Student: What is the target, and where does the nanobody sit on it?

Tutor: It is an acylphosphatase from Pseudomonadota. The modelled site spans one face of a helix and the neighbouring strands. The structures are computed, and every gain or loss in binding reflects a prediction model's judgement of the interface, with nothing measured.

Student: The target sequence is: MSRVTLHLVIHGRVQGVFFRESMRQQAVQLNIHGWTQNRDDGTVEAVIQGSAESVSKLLEWAQHGPPLAKVTRIDQDAASGDWLTFEIRPSSA

The starting nanobody is: QVQLQESGGGLVQPGGSLRLSCAASGYEFRLYAMNWVRQAPGEGREWVSGISILGTSTYYADSVKGRFTIARDNVKNTLYLLMDSLKSDDTAVYYCARSRSTRFSLAALGYWGQGTQVTVSS

This is the structural model for those sequences.
């Protein structure tokens, strides 16, 4: 029933390892909407929106990421908005 | 509104056991790592234990390792701390706390409960 929206900042070796595209593929399979982008500080930022179950599964995947990633920390906060797709945004800054 | 309510504290003799509970509401409990923190009289806060979102990984401060067990029930939205072999040094107010991140440290905590008093004395 309830839909949740989270804002994530993913730390570690997470850029240049196909993290954003891998996340998009996971999000499509889980019917999660939102976006992801690289930040200038080397992190990956995302907004993920979906059922609590689907969001939990995406978070579990994100702890490890794609094979070449080394995730060290994920910061998460509640967020708001309404998203109809999951997109890869251009890098910030 | 995030609410965390601890219970299960009390007076216990050295060597005794207590089980603390923390009822969570106002957020999706199963999406956040959870922690226990304690504060002895006149002392700063000490991180005690943490548990991952699915409960698959548990973490403990060296001072409690082997004596305390953290657990969570994502259906009942409840966090637990089973405390065994209690010592006078364990006397403190124990707080349930929600993580802002997947790291387990005082700096990673975003929301706190009101606390429950544990007193270990003969």
């Amino acid at each position: 029933m309830s839909r949740v929206t989270l804002h994530l900042v993913i730390h570690g070796r997470v850029q240049g390892v196909f993290f954003r595209e891998s996340m998009r593929q996971q999000a499509v399979q889980l019917n999660i909407h939102g976006w992801t982008q690289n930040r200038d500080d080397g992190t990956v930022e995302a907004v993920i929106q979906g059922s609590a179950e689907s969001v939990s599964k995406l978070l579990e995947w994100a702890q490890h990421g794609p094979p070449l990633a080394k995730v060290t920390r994920i910061d998460q906060d509640a967020a708001s908005g309404d998203w109809l797709t999951f997109e890869i945004r251009p890098s910030s800054a | 509104q995030v609410q965390l309510q601890e219970s299960g504290g009390g007076l216990v003799q050295p060597g005794g056991s207590l089980r603390l509970s923390c009822a969570a509401s106002g957020y999706e409990f199963r999406l956040y790592a959870m922690n226990w923190v304690r504060q002895a009289p006149g002392e700063g806060r000490e991180w005690v234990s943490g548990i991952s979102i699915l409960g698959t990984s548990t973490y403990y401060a060296d001072s409690v390792k082997g004596r305390f067990t953290i657990a969570r029930d994502n259906v009942k939205n409840t966090l637990y701390l089973l405390m065994d072999s209690l010592k006078s040094d364990d006397t403190a107010v124990y707080y349930c706390a929600r993580s802002r991140s997947t790291r387990f440290s005082l700096a990673a905590l975003g929301y706190w409960g009101q606390g429950t008093q544990v007193t270990v004395s003969s």

Numbering runs sequentially along each chain, without an antibody scheme. In the binder's CDR2, L54 rests against target E60. What does L54S do?

Tutor: It gives a predicted gain and becomes the best design so far. Serine only grazes E60, so the benefit may come from removing a greasy side chain beside a charged one.

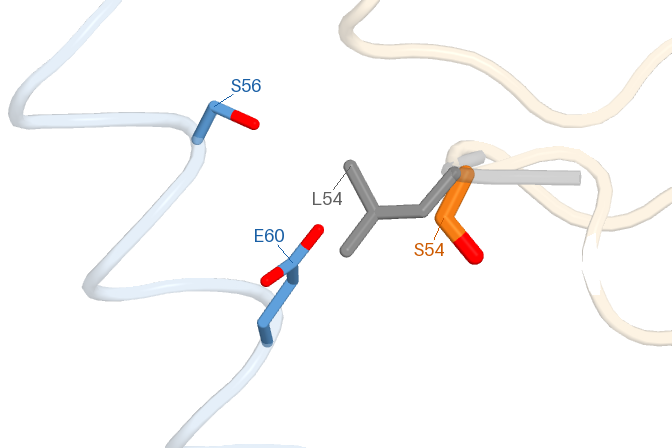
L54S near target S56 and E60, with the old side chain gray, the new one orange and target residues blue. Here and below, any dashes link polar atoms that lie close in one sampled model; a bond that most other predictions lack is treated as absent in the text.

Student: Binder Y32 in CDR1 touches target Q76, and S101 in CDR3 touches target R73 and D75. What if Y32R and S101G are added?

Tutor: A large loss is predicted, and the binder has no reliable placement. Losing the aromatic ring or loosening the loop with glycine could each contribute, but this variant cannot separate them.

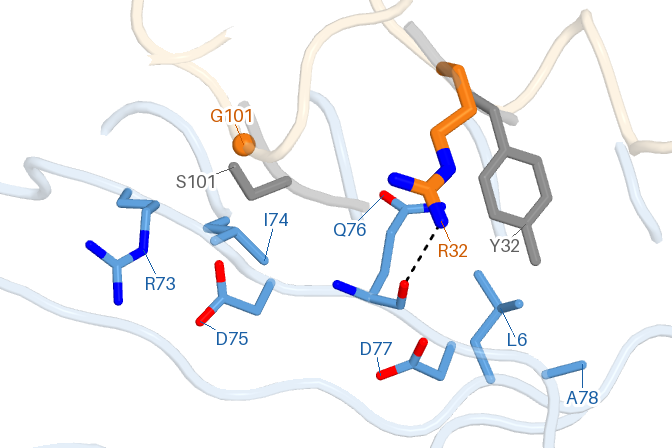
Y32R and S101G with target L6 and R73 through A78.

Student: Binder R100 makes a backbone-to-backbone hydrogen bond with target Q76. How does R100K fare?

Tutor: Predicted binding is about the same, so arginine stays. Lysine keeps the bond, as one might expect when only main-chain atoms are involved.

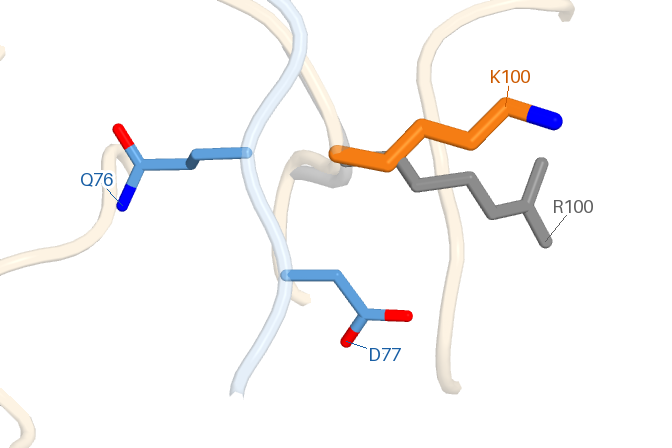
R100K beside target Q76 and D77.

Student: Binder T102 pairs its backbone with target I74 and also hydrogen-bonds to that residue's backbone through its side chain. What about T102F?

Tutor: That brings a large predicted loss, with no dependable pose. Phenylalanine lacks the hydroxyl and may be too bulky to sit so close to the strand.

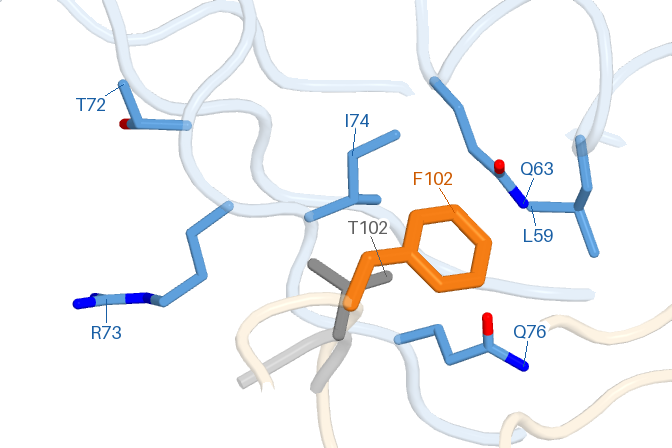
T102F among target L59, Q63, R73, I74 and Q76.

Student: Binder S54 only brushes target E60. What happens with S54H?

Tutor: The prediction hardly moves, and serine is kept. Histidine hydrogen-bonds to target S56 and leans on E60, yet these contacts bring no clear benefit. With serine and histidine level, polarity seems to matter more here than size.

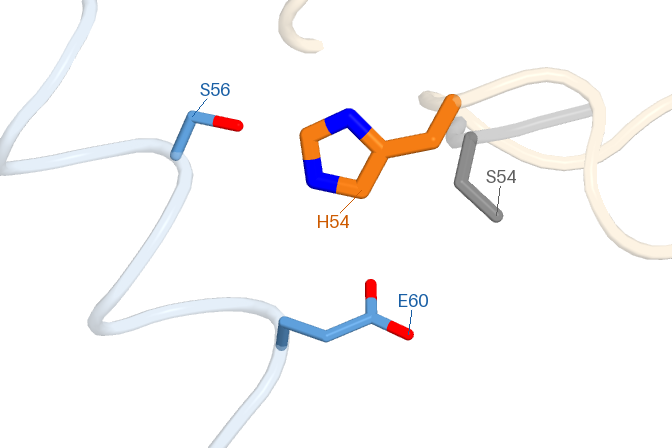
S54H beside target S56 and E60.

Student: Binder S101 lies against target R73 and D75, while T102 bonds to target I74. What of S101M with T102E?

Tutor: Together they cause a large predicted loss and leave the pose uncertain. Glutamate may disrupt threonine's bonding to the strand, though methionine could share the blame.

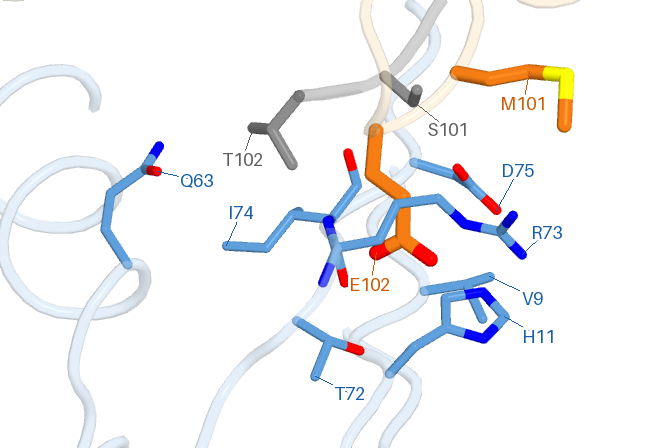
S101M and T102E laid onto the earlier design's pose, near target Q63, R73, I74 and D75.

Student: In CDR1, binder L31 touches target V4, V55 and S56, and its backbone hydrogen-bonds to Q76. What does L31V do?

Tutor: The predicted gain is large, so V31 joins S54 in the best design so far. Valine touches target L6 in place of V4 and keeps the other contacts, while binder I53 now reaches target S56. The shorter, branched side chain probably fits better between helix and strand.

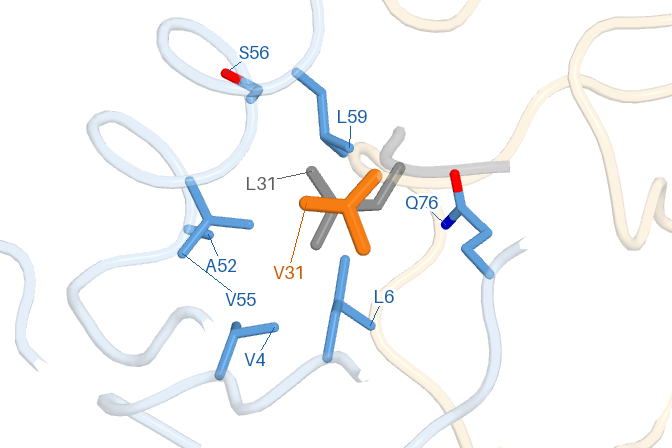
L31V among target V4, L6, V55, S56 and Q76.

Student: With binder V31 now against target L6, V55 and S56, how does V31M compare?

Tutor: It shows a large predicted loss, and no trustworthy pose emerges. Methionine, like leucine, is longer than valine, which suggests this hydrophobic spot has little room.

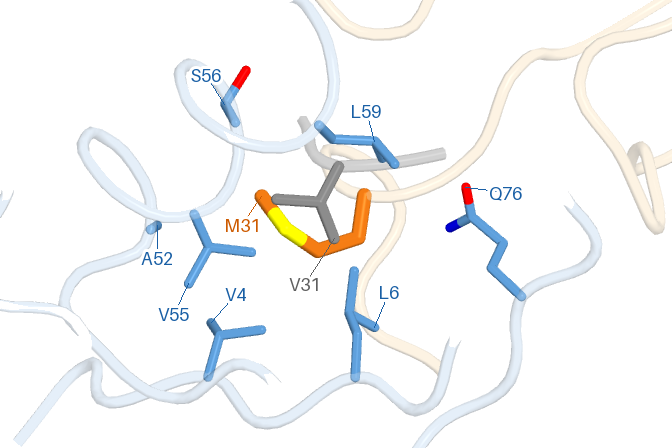
V31M among target V4, L6, V55, S56 and Q76.

Student: Binder I53 touches target S56, L59 and E60, and binder R103 lies against target R73, another positive residue. What about I53L with R103E?

Tutor: The pair yields a predicted gain, and both enter the best design so far. L53 touches S56 and L59, while E103 forms a salt bridge with R73. Turning repulsion into attraction is a plausible reason, but neither replacement is tested alone.

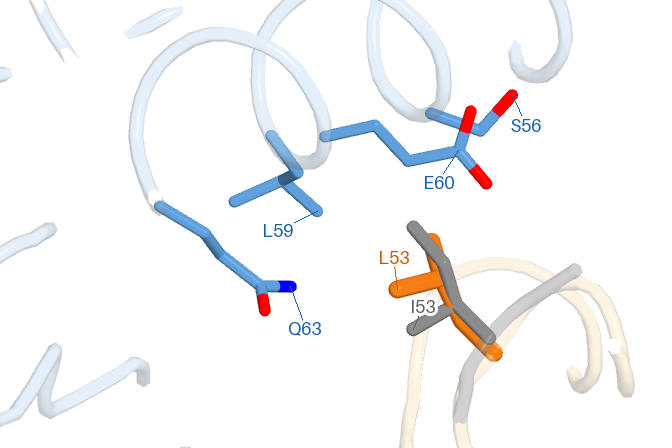
I53L beside target S56, L59, E60 and Q63.

Student: Binder Y32 rests on target Q76 and now hydrogen-bonds to the backbone of A78. Binder R100 pairs with the Q76 backbone. What do Y32L and R100S do?

Tutor: They produce a large predicted loss, without a settled pose. Leucine cannot supply tyrosine's ring or hydroxyl, which may explain it, although arginine's side chain could matter too.

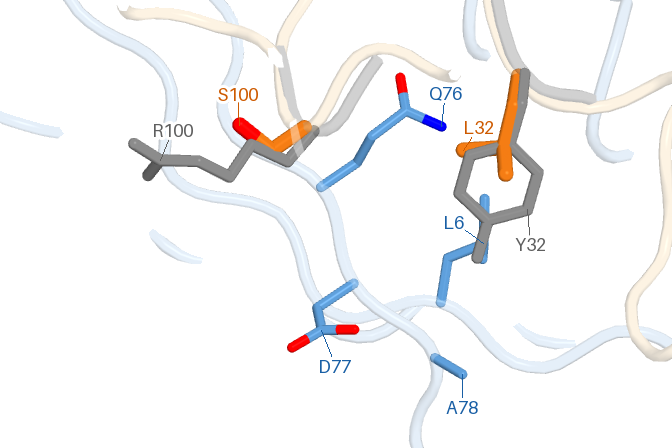
Y32L and R100S with target L6, Q76, D77 and A78.

Student: Binder T102 now touches target Q63 as well as bonding to I74. And T102R?

Tutor: Predicted binding suffers a large loss, and the binder cannot be placed with confidence. A long, charged side chain probably cannot reproduce threonine's close fit against the strand.

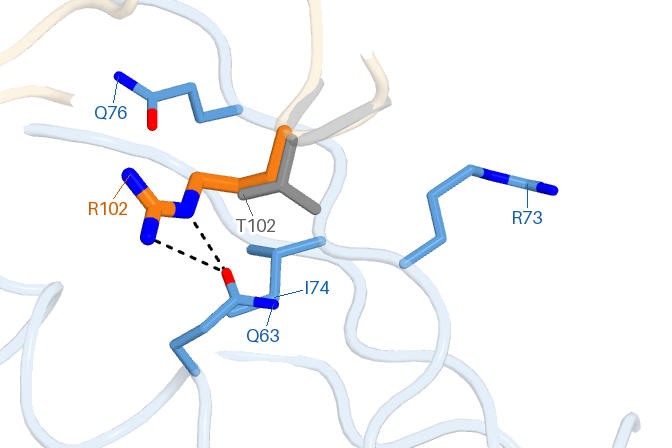
T102R near target Q63, R73, I74 and Q76.

Student: What about Y32T alone, given the binder tyrosine's contacts with target Q76 and A78?

Tutor: The result is a large predicted loss. Threonine scarcely reaches Q76, the A78 bond is gone, and binder E103 loses its salt bridge to target R73. A hydroxyl apparently does little here without the ring's reach and surface.

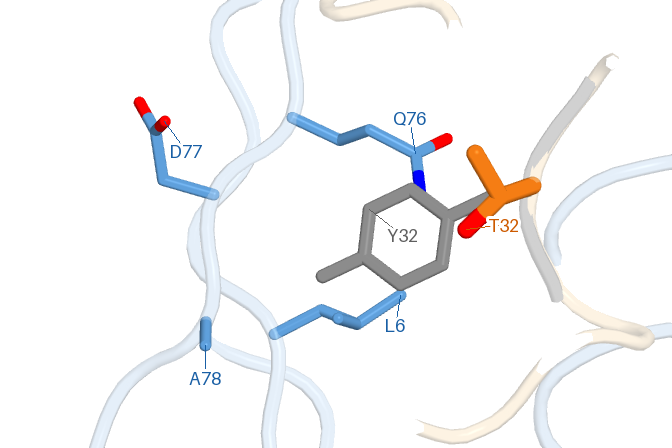
Y32T near target L6, Q76, D77 and A78.

Student: Binder F29 and A33 make no consistent contact with the target. What follows from F29L with A33S?

Tutor: A large predicted loss. Neither new residue engages the target, but binder V31 picks up target V4 and A52, while binder E28 loses V4. One or both original residues may support the shape of CDR1 from within.

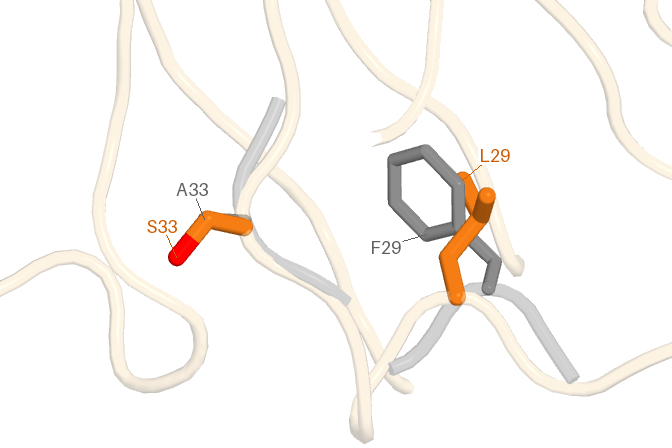
F29L and A33S in the binder, with no target residue close enough to be drawn.

Student: Back at binder T102, with its contacts to target Q63 and I74, how does T102W do?

Tutor: It comes out as a large predicted loss. Tryptophan keeps the backbone pairing, touches target L59 and Q63, and hydrogen-bonds to Q76, but the side-chain bond to I74 disappears. Every replacement tried here is bigger and lacks threonine's hydroxyl, so either feature could be responsible.

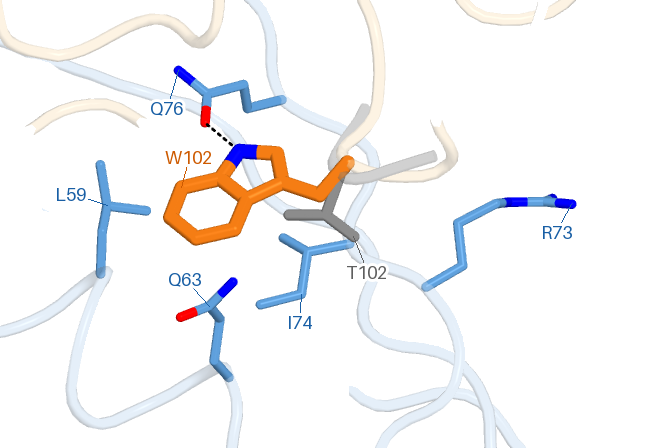
T102W among target L59, Q63, R73, I74 and Q76.

Student: Binder L53 lies on target S56 and L59 in the helix. What does L53N do?

Tutor: It gives a predicted loss. Asparagine hydrogen-bonds to S56 but leaves L59, and the salt bridge from binder E103 to target R73 goes too. The polar bond seems a poor trade for hydrophobic contact.

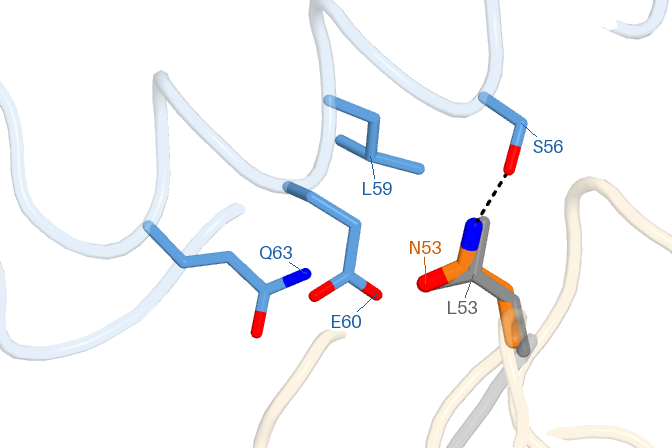
L53N beside target S56, L59, E60 and Q63.

Student: Binder E28 sits against target V4 and A52. How about E28L?

Tutor: The computed loss is large. Leucine touches the same residues, although binder L53 slips off target S56. The contacts do not really explain so big an effect.

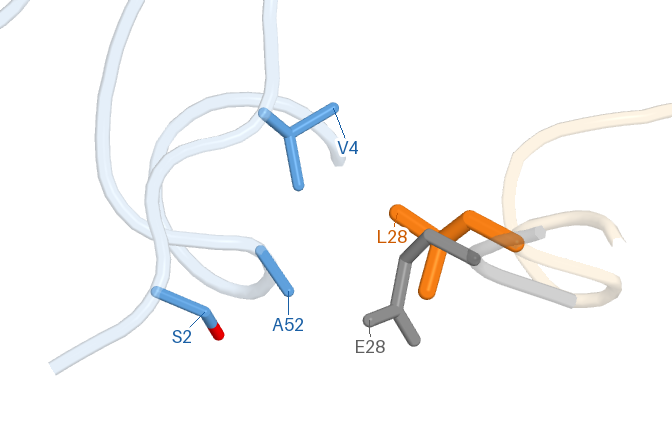
E28L near target S2, V4 and A52.

Student: And L53A, where the binder's leucine meets target S56 and L59?

Tutor: A loss is predicted. Alanine makes no lasting target contact, and binder V31 loses touch with S56. As with asparagine, this suggests the position needs enough hydrophobic bulk to reach L59.

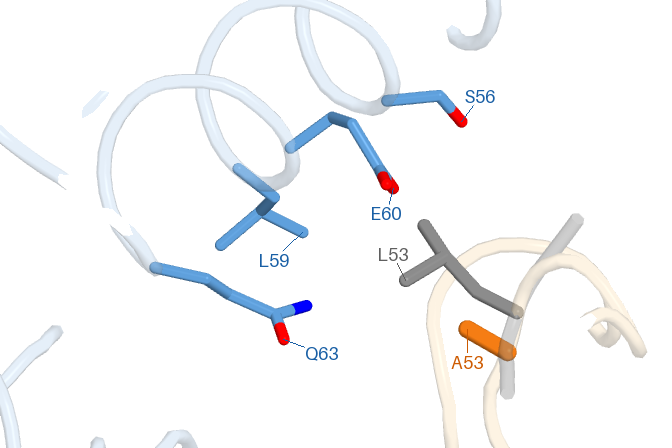
L53A beside target S56, L59, E60 and Q63.

Student: Which design ranks highest overall?

Tutor: The one carrying L31V, I53L, L54S and R103E, which shows a large predicted gain over the start and a confidently modelled interface. Its sequence is: QVQLQESGGGLVQPGGSLRLSCAASGYEFRVYAMNWVRQAPGEGREWVSGISLSGTSTYYADSVKGRFTIARDNVKNTLYLLMDSLKSDDTAVYYCARSRSTEFSLAALGYWGQGTQVTVSS

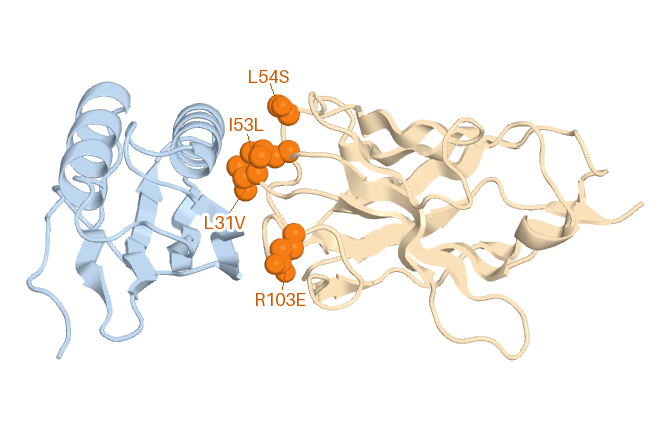
The whole final complex, with the target pale blue, the binder pale orange and side chains that differ from the start as orange spheres.

Student: So what does this target want from a binder?

Tutor: Along the target's strand, the predictions favor backbone pairing from binder R100 and T102 to target Q76 and I74. Position 100 tolerates lysine, while 102 does best with small, hydroxyl-bearing threonine. Binder Y32 supplies a ring against target Q76 and a hydrogen bond to A78.

Toward the helix, they favor compact valine at binder position 31, a hydrophobic residue such as leucine at 53 against target L59, and a polar residue at 54 near target E60. Glutamate at 103 complements target R73, though its predicted gain is shared with I53L.

They also favor keeping binder E28 and the F29 and A33 pair, and avoiding longer side chains at 31, bulk at 102, loss of the tyrosine at 32, and small or polar residues at 53.